Researcher: The target is a cytoplasmic protein from Gammaproteobacteria: MSWTLEDLQALIDSRRGWEVDSVDSGTLIINNSEDSLIAYLTVSEQQIVVESILFPEQNVHDVDALNREILQTHKLIPLTNIGVNRVDEVNYYVAYGALSSQAKDKSIIIEIATLFRNAETFIDMYNHHLAY

The starting nanobody, numbered sequentially along the chain, is: QVQLQESGGGLVQAGGSLRLSCAASGTKIRYLAFGWYRQAPGKERELVAGIYAYDVTKYADSVKSRFTISRDNAKNTVYLQMNSLKPEDTAVYYCAAVYFLRNEWAYWGQGTQVTVSS

A model of the two together, with the target as the first chain:
């Protein structure tokens, strides 16, 4: 079966520690009460994607050096990946996970919980590339 | 649904200041990127200032150092402080917003007129 956004909201709302806000066009916003992190969950015919923003590209000393290190190392952290998203003309590094739209409910919950934990891990791992 | 309401426009003398407000409802502004656009008569709408996640800001070259974009999450409002105004700043100013991780502005206010007299 493929998940609808409404069914995903009901599943996620049933979990303690998370506050879910529905948005207008197929996105759920999940607030983690423990650490104030936000995840954005989207669903399509083929997949469920959950994403969290790590840091803006403008805070990175040497983008090429960071990108090389990310490509070599992010796979060592299970269930979560790193990519770059663009908002208008601003690039952000994001932690994300992708599941089949037919994933079991338990797998969806594990992926979200793991994303929040791994986002902190990634920020720590790459902090030496960041500047203010 | 997300709604944006601009205020704070008006008539001001060159060299003066105005502060525009964009009050949001139907969501929390912490989830969104915001842009201030302006459109003068006969011209295309242009981005003046943007505010993004982690308070990353961008400005058009023509307004750098004179304009400041900011937000107040508690009031659910985004601001544009406009200092050292020039007649060429005369335009209708629009607030635009988009949820983070989307790539096209989705929500627009009705606009507020700013007129700078010489």
């Amino acid at each position: 079966m493929s998940w609808t956004l409404e069914d995903l909201q009901a599943l996620i709302d049933s979990r303690r520690g998370w506050e879910v806000d529905s948005v207008d066009s197929g996105t759920l916003i999940i607030n983690n009460s423990e650490d104030s992190l936000i995840a954005y969950l989207t669903v399509s015919e083929q997949q469920i994607v959950v994403e969290s923003i790590l840091f803006p590209e403008q805070n990175v000393h040497d983008v090429d050096a960071l990108n090389r290190e990310i490509l070599q190392t992010h796979k060592l952290i299970p269930l979560t990946n790193i990519g770059v998203n663009r908002v208008d003309e601003v690039n952000y590094y994001v932690a994300y996970g992708a599941l089949s739209s037919q994933a079991k409910d338990k797998s969806i919950i594990i992926e979200i919980a793991t994303l929040f934990r791994n986002a902190e891990t990634f920020i720590d791992m790459y902090n030496h590339h960041l500047a203010y | 649904q997300v709604q944006l309401q601009e205020s704070g426009g008006g008539l001001v003398q060159a060299g003066g200041s105005l502060r525009l407000s964009c009050a949001a409802s139907g969501t929390k502004i912490r989830y969104l990127a915001f842009g201030w656009y302006r459109q003068a008569p006969g011209k295309e709408r242009e981005l003046v200032a943007g505010i993004y996640a982690y308070d990353v800001t961008k400005y058009a070259d023509s307004v750098k150092s004179r304009f400041t974009i900011s937000r107040d999450n508690a009031k659910n409002t985004v601001y544009l402080q406009m200092n050292s105004l020039k007649p060429e700043d005369t335009a209708v100013y629009y607030c635009a917003a988009v949820y983070f991780l989307r790539n096209e502005w989705a929500y627009w206010g009705q606009g507020t007129q700013v007129t700078v007299s010489s």

Modeller: Every structure and binding effect here is computed rather than measured.

Researcher: How is predicted binding affected by Y107S?

Modeller: Negatively. The binder's Tyr107, in CDR3, only grazes the target's Asp24, and serine makes no lasting contact. The binder's Phe100 gains contact with the target's Tyr92, but its Lys28 loses a salt bridge to Asp21 and its Trp105 leaves Asp88. The tyrosine may help hold neighbouring loops in place. The parent sequence stays.

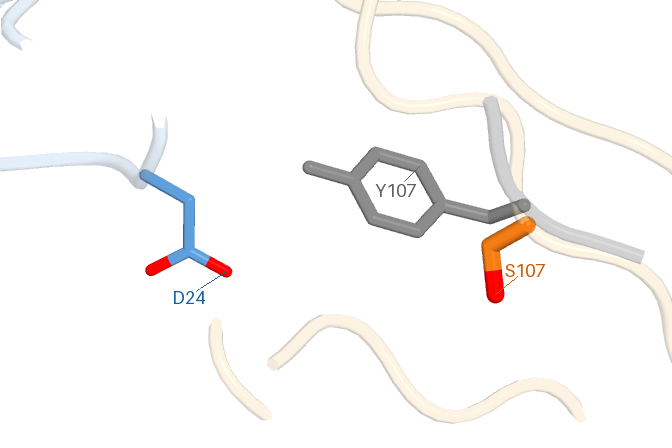
Y107S near the target's Asp24, with the old side chain gray, the new one orange and target residues blue. The close-ups each come from a single predicted structure, whose polar contacts are dashed; the text follows the consensus of the predictions, so the two can differ.

Researcher: Would you expect Y31N with L101N to destabilise the complex?

Modeller: Yes, it is likely destabilised. The binder's Tyr31, in CDR1, hydrogen-bonds to the target's Asp21 and Asn31 and rests against Asp21, Ile29 and Ile38. In CDR3, Leu101 meets the target's Tyr40. Both mutations remove nonpolar surface, and the variant has no reliable modelled placement. Their effects cannot be separated here, and neither is kept.

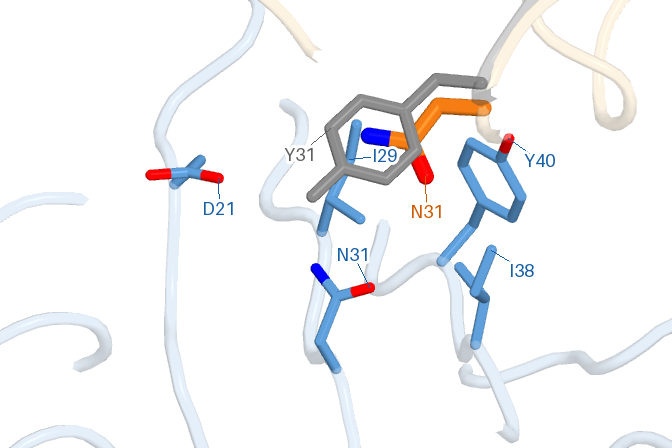
Y31N beside the target's Asp21, Ile29, Asn31, Ile38 and Tyr40.

Researcher: True or false: Y31I with W105F weakens predicted binding.

Modeller: True, and greatly, so both are dropped. Isoleucine is hydrophobic but cannot make Tyr31's side-chain hydrogen bonds, while phenylalanine shrinks the CDR3 ring that lies against the target's Asp88. Either could matter, and the binding geometry is too uncertain to say more.

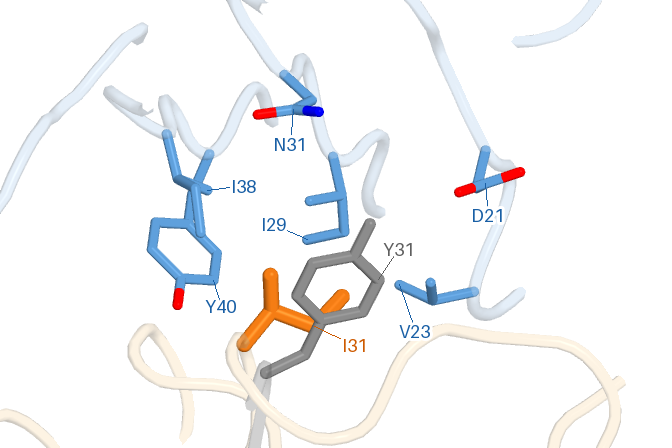
Y31I among the target's Asp21, Val23, Ile29, Asn31, Ile38 and Tyr40.

Researcher: What is the impact of K28S on binding strength?

Modeller: Predicted strength falls sharply. The binder's Lys28, in CDR1, forms salt bridges with the target's Glu19 and Asp21. Serine is short and uncharged, and no convincing docked arrangement emerges. This acidic patch probably needs a positive charge with reach, so lysine stays.

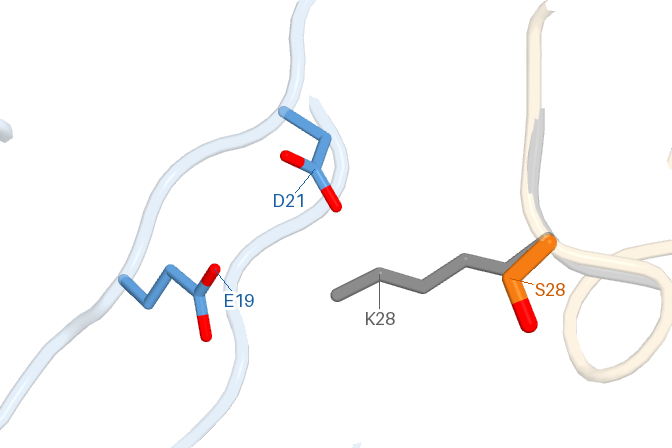
K28S, overlaid on the parent's pose, near the target's Glu19 and Asp21.

Researcher: How does predicted binding respond to Y52G with V56L?

Modeller: Very negatively. Both positions are in CDR2. Tyr52 lies against the target's Val87, Asp88, Val90 and Tyr92 and hydrogen-bonds to Asp88, while Val56 touches Pro56, Gln58 and Val90. Glycine removes the ring and leucine adds bulk nearby, but with the complex unresolved, neither can be singled out. The parent sequence is unchanged.

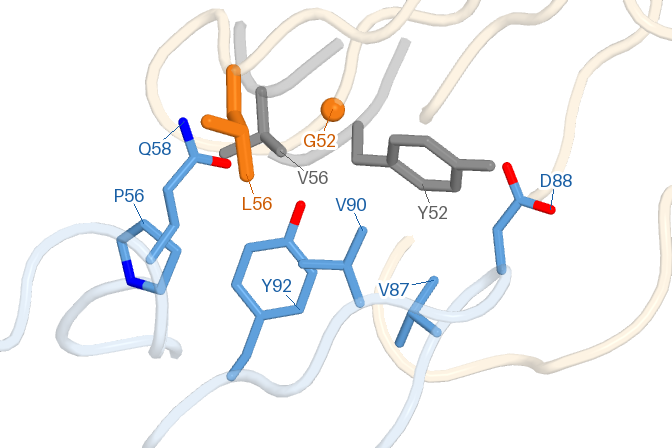
Y52G and V56L with the target's Pro56, Gln58, Val87, Asp88, Val90 and Tyr92.

Researcher: Would you expect Y52H with A53D to destabilise the complex?

Modeller: Yes, that is the prediction, and the pair is discarded. Histidine offers a smaller, more polar ring than Tyr52. The binder's Ala53 nestles against the target's Tyr92 and hydrogen-bonds to it through the backbone, so aspartate could bury a charge there. That remains inference, since the variant's position on the target is uncertain.

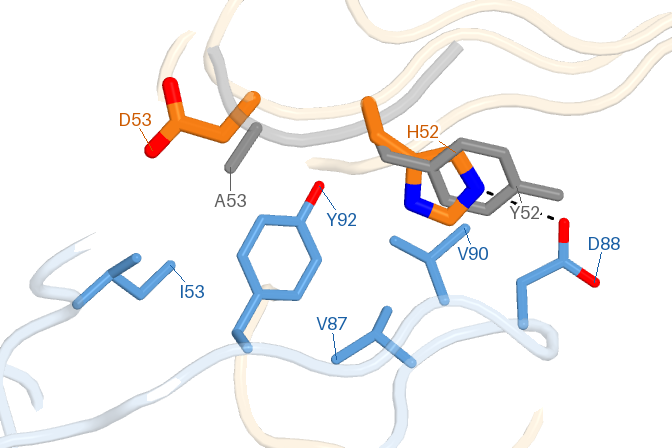
Y52H and A53D near the target's Ile53, Val87, Asp88, Val90 and Tyr92.

Researcher: True or false: F100W makes this a weaker binder.

Modeller: False; predicted binding barely shifts. Phe100, in CDR3, touches the target's Tyr40 and Ile53, and tryptophan touches the same residues. The larger ring seems to fit without adding anything useful, so the parent sequence keeps phenylalanine.

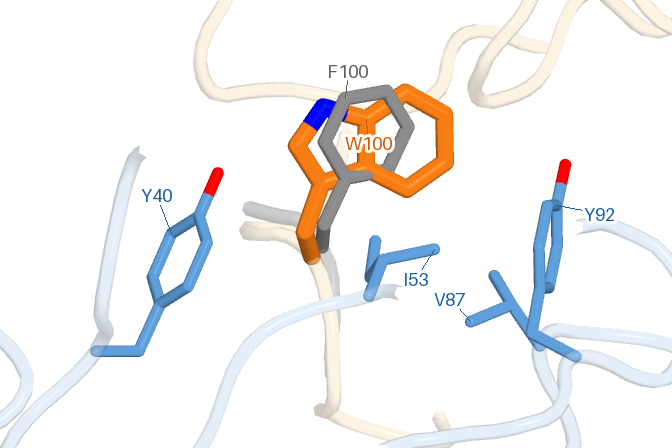
F100W beside the target's Tyr40, Ile53, Val87 and Tyr92.

Researcher: Identify the impact of F100A on binding strength.

Modeller: It is predicted to be essentially unaffected. Alanine keeps the contact with the target's Tyr40 and gives up Ile53. With larger and smaller side chains both tolerated, the ring apparently contributes little. This mutation is not adopted either.

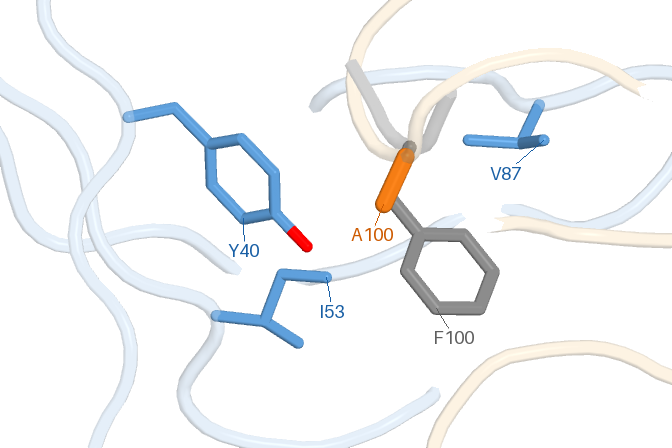
F100A beside the target's Tyr40, Ile53 and Val87.

Researcher: How is predicted binding affected by Y52I?

Modeller: Negatively. Of Tyr52's partners on the target, isoleucine retains only Tyr92. The binder's Tyr37 picks up a hydrogen bond to Asp88, but its Ala53 loses hold of Tyr92 and its Tyr54 loses a hydrogen bond to the Leu54 backbone. The tyrosine seems to seat CDR2 in a way hydrophobicity alone cannot, and it stays.

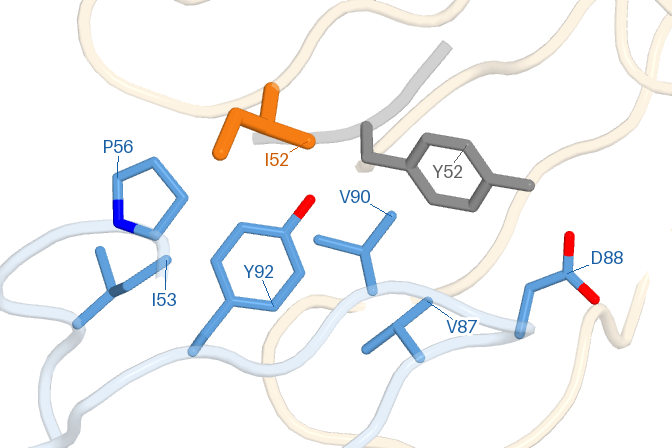
Y52I with the target's Ile53, Pro56, Val87, Asp88, Val90 and Tyr92.

Researcher: Would you expect Y31R to destabilise the complex?

Modeller: Yes, it is likely to be strongly destabilised. Arginine might in principle pair with the target's Asp21, yet no trustworthy placement results. A flexible, charged chain probably replaces the flat ring poorly over the target's Ile29 and Ile38. Tyr31 is retained.

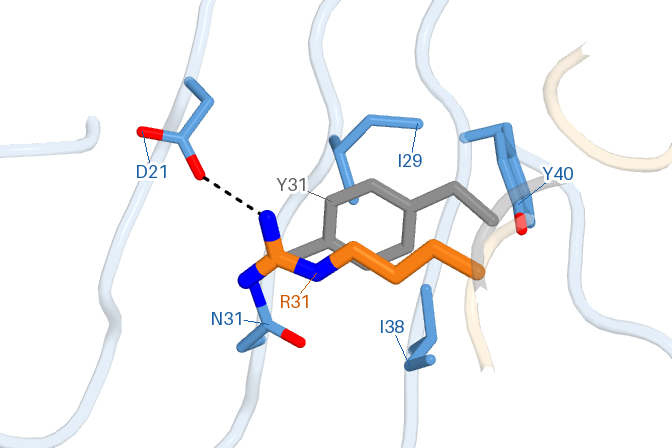
Y31R near the target's Asp21, Ile29, Asn31, Ile38 and Tyr40.

Researcher: True or false: Y31N on its own weakens binding.

Modeller: True, predicted binding becomes much weaker, and the mutation is set aside. Asparagine can hydrogen-bond but lacks the reach and surface to cover the target's isoleucines, which suggests this site needs both. The earlier pairing with L101N does less harm, but neither variant has a dependable structure to explain why.

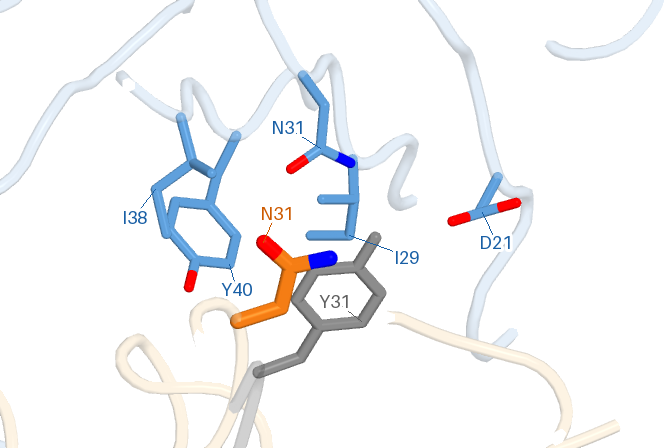
Y31N alone, with the target's Asp21, Ile29, Asn31, Ile38 and Tyr40.

Researcher: What does Y107L do to binding strength?

Modeller: It decreases in the prediction, so the parent sequence stands. Leucine loses Tyr107's faint contact with the target's Asp24, and the salt bridge from the binder's Lys28 to Asp21 disappears, as it does with serine. Nonpolar bulk apparently cannot supply the tyrosine's indirect support.

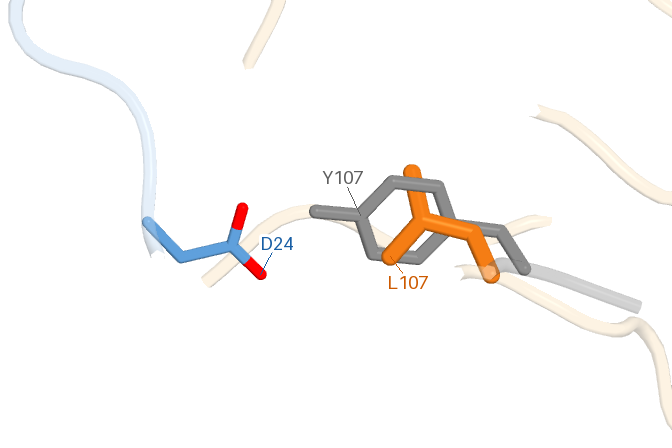
Y107L near the target's Asp24.

Researcher: How is predicted binding affected by Y99I?

Modeller: Positively. Tyr99, in CDR3, sits against the target's Val23 and Ile29. Isoleucine keeps Val23 and trades Ile29 for Thr27 and Tyr40, while the binder's Tyr31 gains packing against the target's Val23 and Asn31. A compact, branched side chain may fit these strands better and let Tyr31 settle closer. This variant becomes the parent sequence.

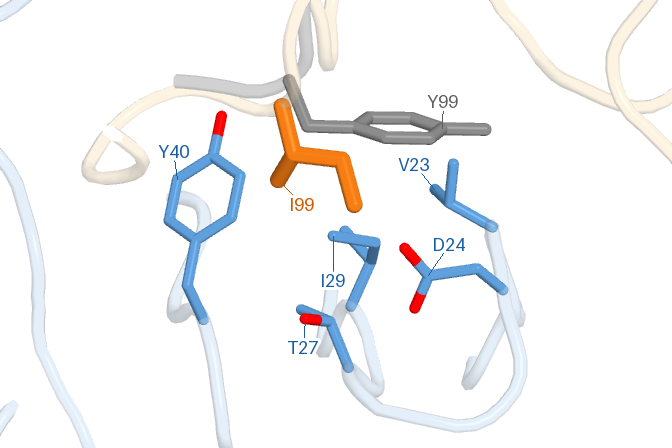
Y99I among the target's Val23, Asp24, Thr27, Ile29 and Tyr40.

Researcher: Would you expect R102Y to destabilise that complex?

Modeller: No, it is likely stabilised. In the current parent sequence, CDR3's Arg102 forms a salt bridge with the target's Asp24 and a hydrogen bond to Thr27. Tyrosine keeps only the hydrogen bond. However, the binder's Lys58 gains a hydrogen bond to the target's Asp88 backbone, and its Phe100 reaches Asn85. The benefit may come from a subtle reseating, as the local contacts do not explain it. R102Y is carried forward with Y99I.

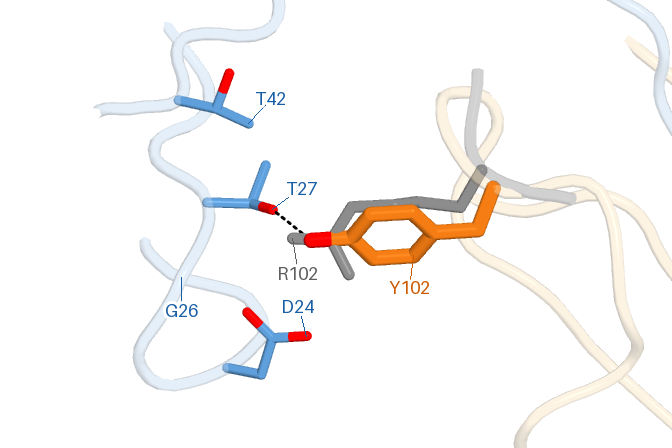
R102Y beside the target's Asp24, Gly26, Thr27 and Thr42.

Researcher: True or false: adding V98K with F100P makes it a weaker binder.

Modeller: False, it is predicted to become stronger, and both mutations are kept. In CDR3, Val98 only brushes the target's Val87, whereas lysine forms a salt bridge with Asp88. Phe100 by now touches the target's Tyr40, Ile53, Asn85, Val87, Tyr92 and Val94; proline retains just Tyr40.

Elsewhere, the binder's Thr27 gains a hydrogen bond to the target's Asp21, its Arg30 gains one to the Ser36 backbone, and its Ala53 meets Ile53. Meanwhile, Lys28 and Tyr31 lose their polar bonds to Asp21, and Tyr31 leaves Val23. The new charge pair and a stiffer loop are both plausible causes, but neither mutation is isolated.

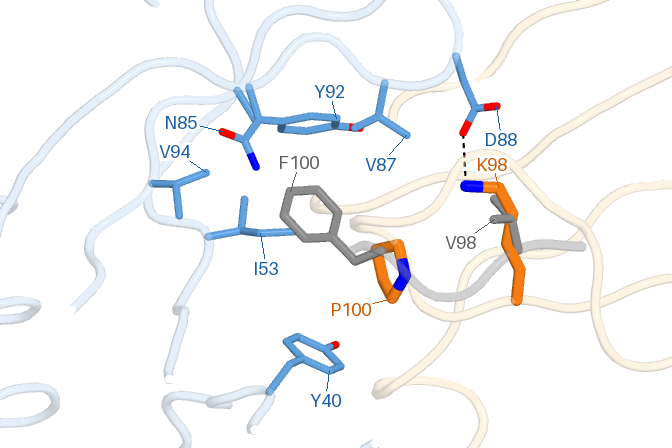
V98K and F100P with the target's Tyr40, Ile53, Asn85, Val87, Asp88, Tyr92 and Val94.

Researcher: Which design is best overall?

Modeller: The one carrying V98K, Y99I, F100P and R102Y. It is predicted to bind far better than the start, with a confidently modelled interface: QVQLQESGGGLVQAGGSLRLSCAASGTKIRYLAFGWYRQAPGKERELVAGIYAYDVTKYADSVKSRFTISRDNAKNTVYLQMNSLKPEDTAVYYCAAKIPLYNEWAYWGQGTQVTVSS

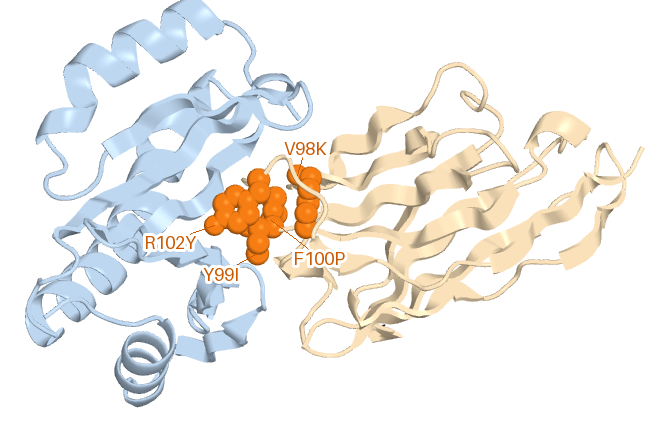
The final complex, with the target pale blue, the binder pale orange and the side chains that differ from the start as orange spheres.

Researcher: What does this target want from a binder?

Modeller: The predictions favor lysine at binder position 28, facing the target's Glu19, and tyrosines at 31 and 52, the first over Ile29 and Ile38 and the second beside Asp88. The binder's Ala53 and Tyr54 also anchor CDR2 around the target's Tyr92 and Ile53 to Pro56, though neither is varied alone.

In CDR3, they favor branched isoleucine at 99, tyrosine at 102 bonding to the target's Thr27, and lysine at 98 facing Asp88, with proline at 100. Position 100 tolerates very different sizes. Avoid removing the charge at 28, exchanging the rings at 31 or 52 for purely aliphatic or small polar groups, putting arginine at 31, or treating Tyr107 as expendable because its initial contact is slight.